Scientist: This site on a bacterial virulence protein mixes greasy side chains with charged and polar ones. How does a binder cover the first kind without stranding the others away from water? We start from an 87-residue minibinder.

Target: MSLFIDHVVITVTDINKSIHFYSNILGMELQEFLSTTDNEKRKSLKFGTQKINLHEASKPFKPHAHNPLPGTMDICFLSEINVNDWIKIFDKFDIKIEDGPVIKTGANGTIKSIYVRDPDKNLIEISNQNY

Starting binder: SNEEKIQALFRAKIDLLLLDGEIRRAGKKKALARQAAMTPGEQEAVRRKHGVSAADVVLNKLSAKLDAVQQPFFRRVDARIAELRAQ

Colleague: Comparing variants helps. Each effect here rests on an interface score from a structure prediction model, so structures and outcomes alike are computed, not measured.

Scientist: What does the first round, L17F, do?

Colleague: It is far inferior by the score. Leu17, in binder helix 1, rests against the target's Ile25 and Ile89. Phenylalanine leaves no reliable predicted complex, suggesting that a rigid ring fits this patch poorly.

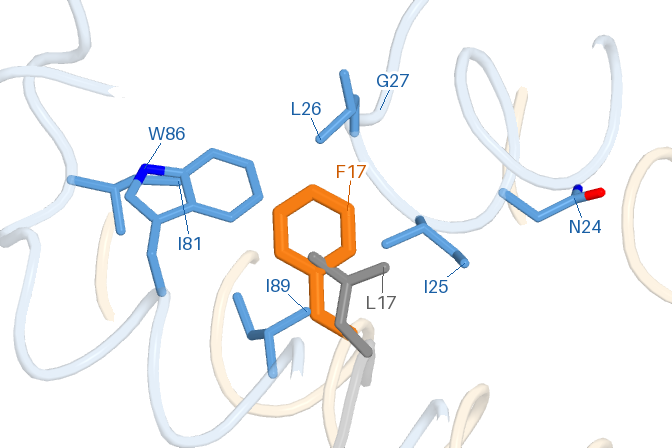
L17F is shown with the old side chain gray, the new one orange, and target residues including Ile25 and Ile89 blue. Only one of the repeated predictions is pictured each time, with dashes for its possible hydrogen bonds; the text follows the consensus of the predictions, so the two can differ.

Scientist: And Q71M, in helix 3?

Colleague: The score is about level, so the start remains the running best. Gln71 hydrogen-bonds to target Ser23, whereas methionine only grazes Ser23 and Asn24. Some contacts elsewhere disappear too, without evident cost.

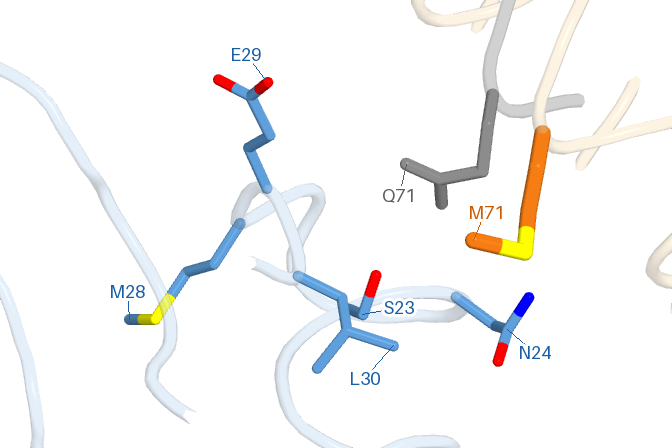
Q71M appears beside target Ser23 and Asn24.

Scientist: What about Q71N?

Colleague: That one is inferior by the score. Asparagine loses the bond to target Ser23 and hardly reaches Asn24. Since methionine also loses that bond, the shorter side chain may be the problem.

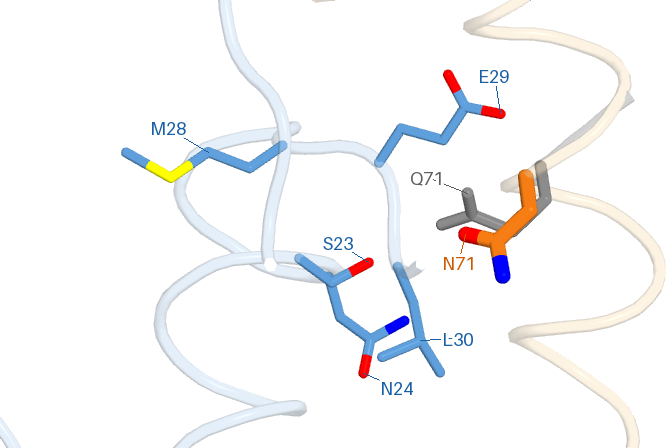
Target Ser23, Asn24 and Glu29 are drawn around Q71N.

Scientist: How does G21Y fare?

Colleague: By the score, it is far inferior. Gly21, in binder helix 1, lightly brushes target Lys92 and Phe93. With tyrosine the binder cannot be placed confidently, perhaps because the ring has no room.

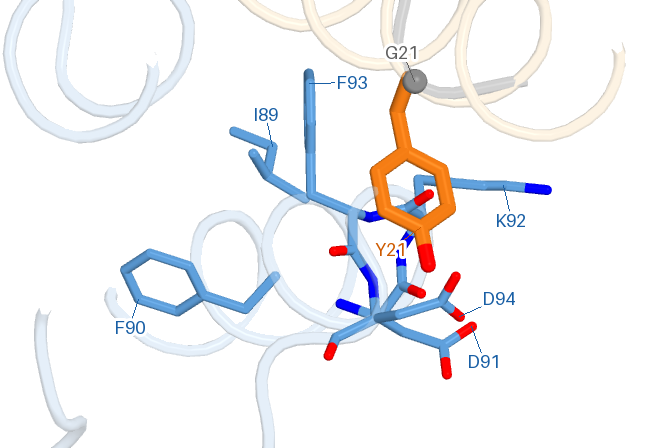
G21Y is laid onto the earlier design's pose, near target Lys92 and Phe93.

Scientist: What happens with L17H?

Colleague: It proves far inferior to the running best. Leucine's packing against target Ile25 and Ile89 gives way to an uncertain arrangement. Histidine is both polar and ring-shaped, and either could be unwelcome.

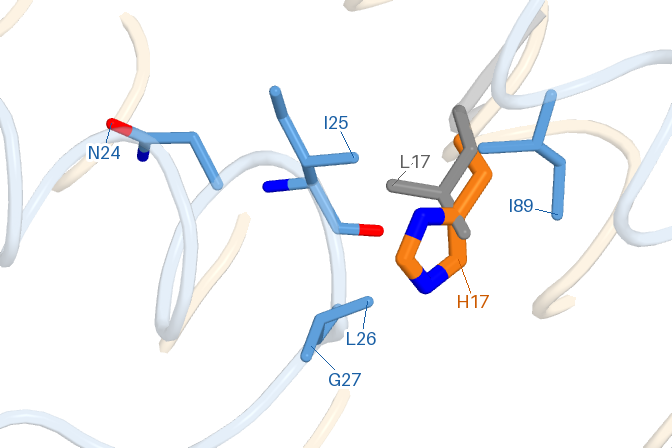
L17H is shown with target Ile25 and Ile89.

Scientist: And next door, L18D?

Colleague: Also far inferior by the score. The binder's Leu18 lies against target Lys88 and Ile89, and aspartate yields no dependable pose. Putting a carboxylate against that hydrocarbon surface is probably costly, despite the nearby lysine.

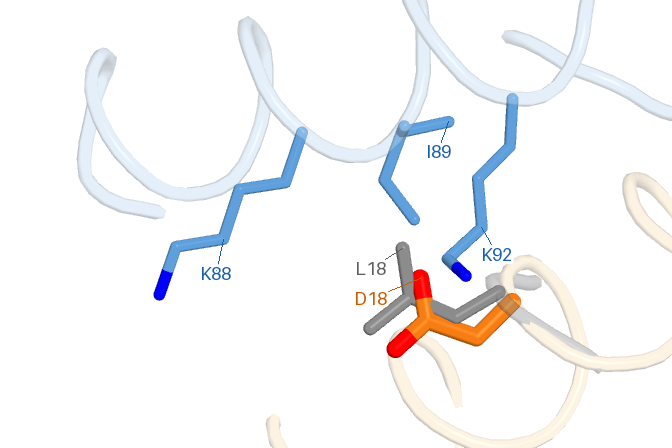
L18D appears with target Lys88, Ile89 and Lys92.

Scientist: What does R25K do?

Colleague: It leaves the design far inferior. Arg25, in binder helix 1, hydrogen-bonds to the target's Asp91 backbone, leans on Lys92 and forms a salt bridge with Asp94. Lysine keeps the charge but gives no convincing complex, so arginine's reach and multiple hydrogen-bond donors likely matter.

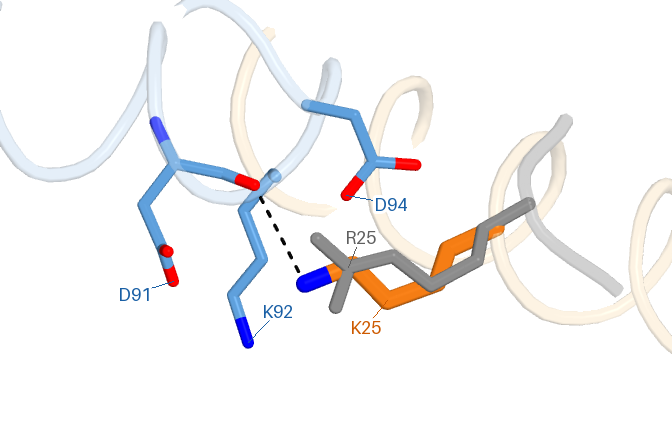
Target Asp91, Lys92 and Asp94 are drawn beside R25K.

Scientist: How about I14V?

Colleague: It is superior by the score and becomes the running best. Valine, one carbon smaller, keeps this helix 1 position against target Ile81 and Asp85. Elsewhere, binder Arg24 loses its hydrogen bond to target His20. These contacts don't clearly explain the gain.

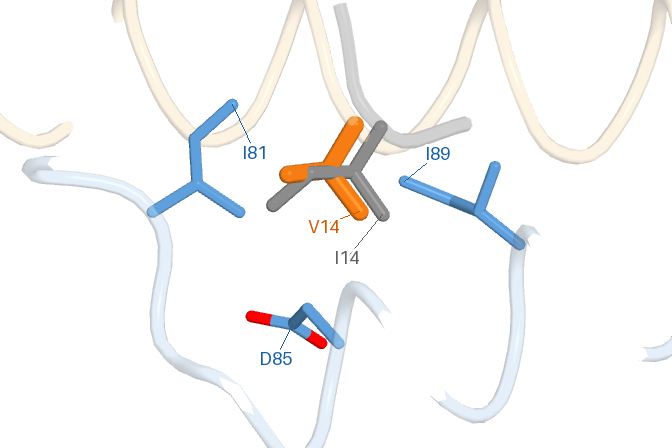
I14V is shown with target Ile81, Asp85 and Ile89.

Scientist: With Val14 in place, what does R24A do?

Colleague: The result is far superior by the score, and the mutation is carried forward. Arginine lies against target His20, Asn24 and Phe93; alanine keeps only Phe93. Binder Leu17 now reaches target Trp86, while binder Asp20 loosens from Phe93. In helix 3, binder Asp56 pairs with target Lys17, though it also nears the like-charged Asp14. Removing a bulky side chain may let the helices settle better.

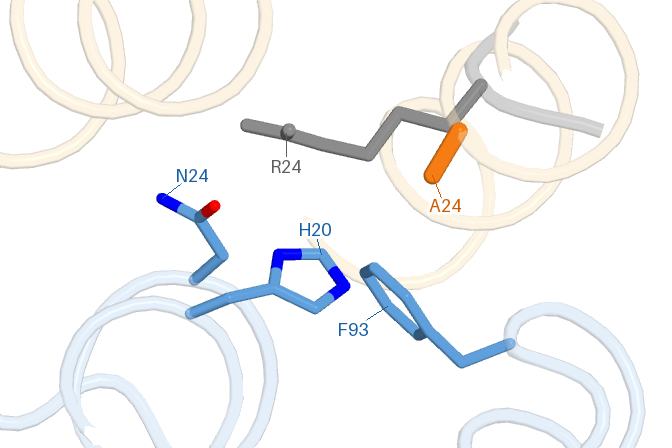
R24A appears beside target His20, Asn24 and Phe93.

Scientist: And L17Y on that background?

Colleague: Far inferior by the score. Tyrosine keeps target Ile89, but trades Trp86 for Leu26 and Gly27, hydrogen-bonding to the Leu26 backbone. Binder Val14 loses target Ile81, and helix 3 contacts shift. The ring seems to disturb the fit more than a new bond can repay.

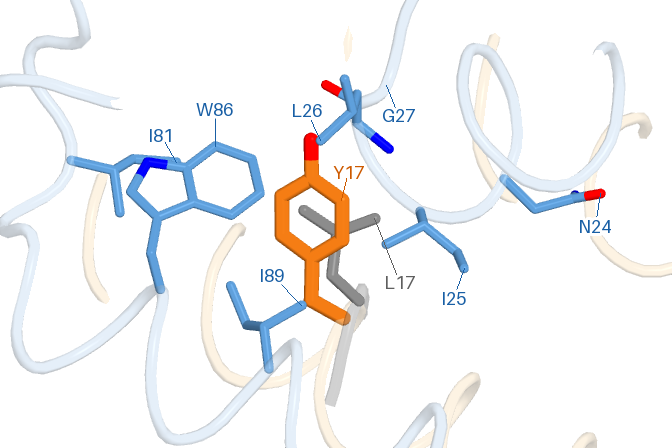
L17Y is shown among target Leu26, Gly27, Trp86 and Ile89.

Scientist: What comes of D20Q?

Colleague: The score hardly moves, so the binder keeps Asp20. Either side chain at this helix 1 position only skims target Phe93, which may be why removing the charge matters little.

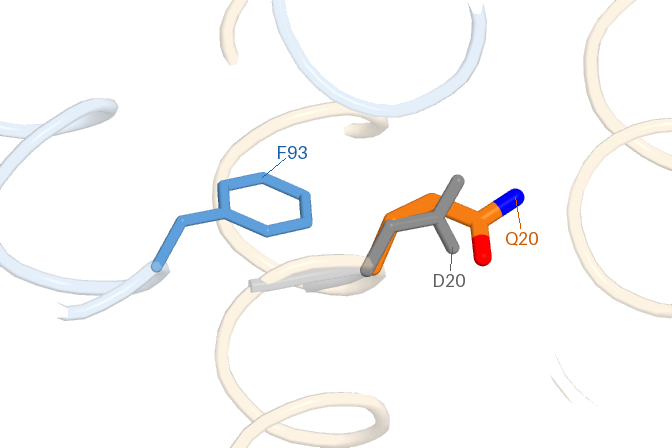
D20Q is drawn with target Phe93.

Scientist: What about F74L?

Colleague: This mutation is far inferior by the score. Phe74, in binder helix 3, lies over target Gly27, and with leucine the docking becomes uncertain. Glycine leaves backbone exposed, which a broad, flat ring plausibly covers better.

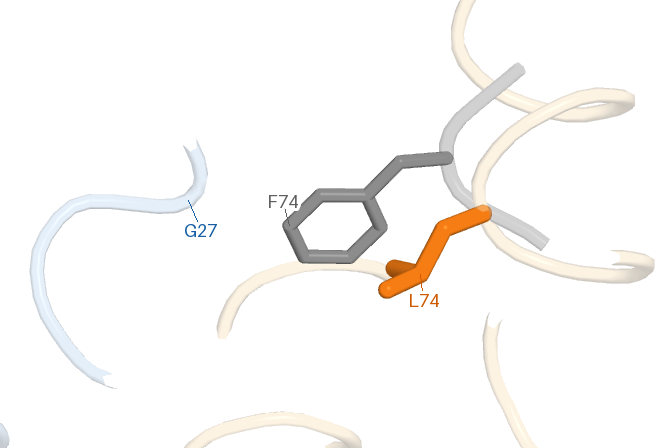
F74L is laid onto the earlier design's pose, beside target Gly27.

Scientist: And its neighbor, R75K?

Colleague: It roughly ties the running best and is not kept. Both residues form a salt bridge with target Glu29, and lysine also lies against it. Here either positive side chain appears sufficient.

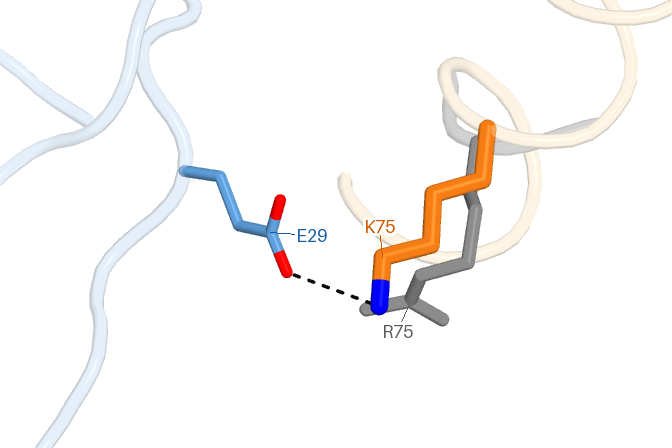
R75K appears with target Glu29.

Scientist: How does the F10L round go?

Colleague: There is little change by the score, and Phe10 stays. Both side chains touch target Glu80 from helix 1, so that contact apparently needs no ring.

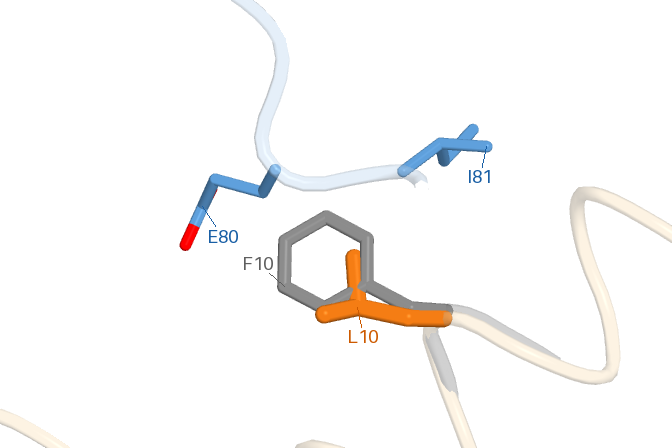
Target Glu80 and Ile81 are drawn beside F10L.

Scientist: What does L17K give?

Colleague: A design inferior by the score. The binder's new lysine still touches target Ile89 and hydrogen-bonds to the Ile25 backbone, but loses Trp86. Binder Phe74 also leaves target Gly27. A flexible chain may fit more easily than the rings, while still replacing leucine imperfectly.

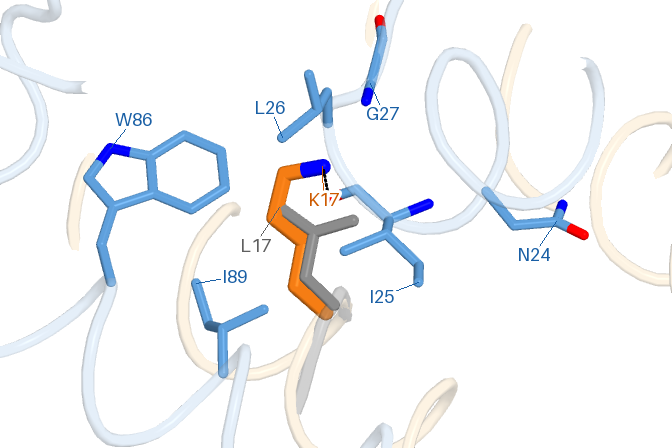
L17K is shown with target Ile25, Trp86 and Ile89.

Scientist: And L18V?

Colleague: About even by the score, so Leu18 remains. Valine holds target Ile89 and exchanges Lys88 for Lys92. Set beside aspartate, this suggests that nonpolar character matters more than exact shape.

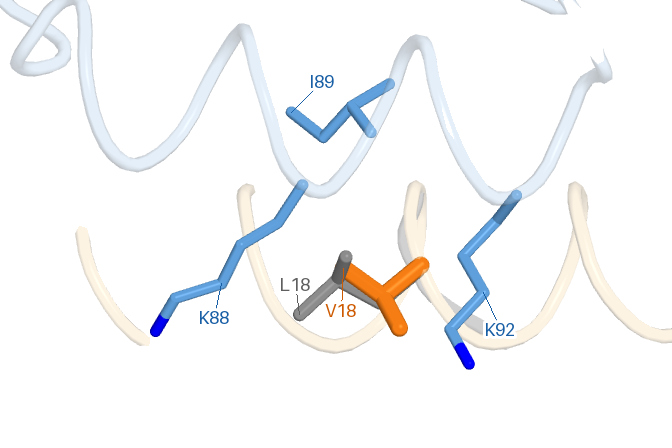
L18V appears among target Lys88, Ile89 and Lys92.

Scientist: What about L66Q?

Colleague: The score is essentially unchanged, and the mutation is dropped. Leu66, in binder helix 3, rests on target Asn24, which glutamine scarcely meets. Binder Ser63 and Asp67 lose hydrogen bonds to Asn24, but Ser63 gains one to target His20, and binder Arg25 gains a salt bridge with target Asp91. These changes may offset one another.

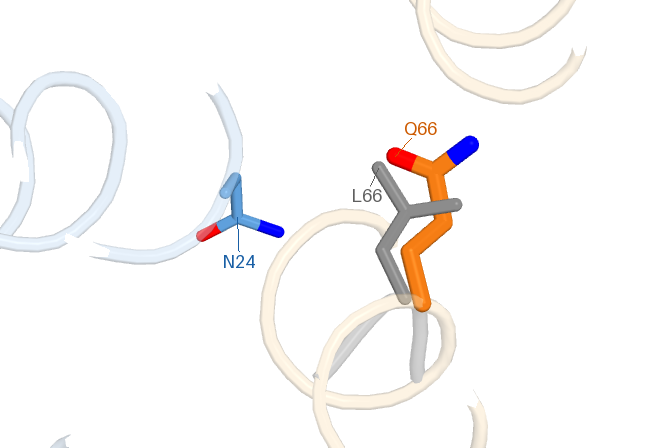
L66Q is drawn beside target Asn24.

Scientist: Which design is best overall?

Colleague: The one carrying I14V and R24A. It is far superior to the start by the score, and its interface is predicted with confidence.

Final binder: SNEEKIQALFRAKVDLLLLDGEIARAGKKKALARQAAMTPGEQEAVRRKHGVSAADVVLNKLSAKLDAVQQPFFRRVDARIAELRAQ

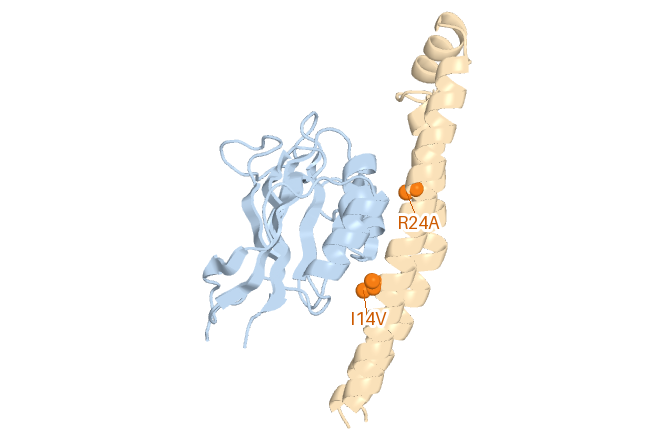
The whole final complex shows the target pale blue and the binder pale orange, with binder Val14 and Ala24 as orange spheres.

Scientist: So what does this target want from a binder?

Colleague: The predictions favor compact nonpolar side chains along helix 1: Val14 against target Ile81 and Asp85, Leu17 against target Trp86 and Ile89, leucine or valine at binder position 18, and Ala24 against target Phe93. They favor keeping binder Gly21, and Arg25 for the target's Asp91 and Asp94. Salt bridges from binder Arg11, Glu22 and Arg85 to target Asp85, Lys92 and Glu80, respectively, are modelled but not probed.

On helix 3, they favor Phe74 over target Gly27, a positive residue facing target Glu29, and glutamine or methionine at binder position 71. Binder positions 10, 20 and 66 each tolerate the one alternative tried.

In the binder, the predictions argue against rings or lysine at 17, aspartate at 18, tyrosine at 21, arginine at 24, lysine at 25, asparagine at 71 and leucine at 74. Even a swap that preserves charge or greasiness can fare badly where the target seems to need a particular shape.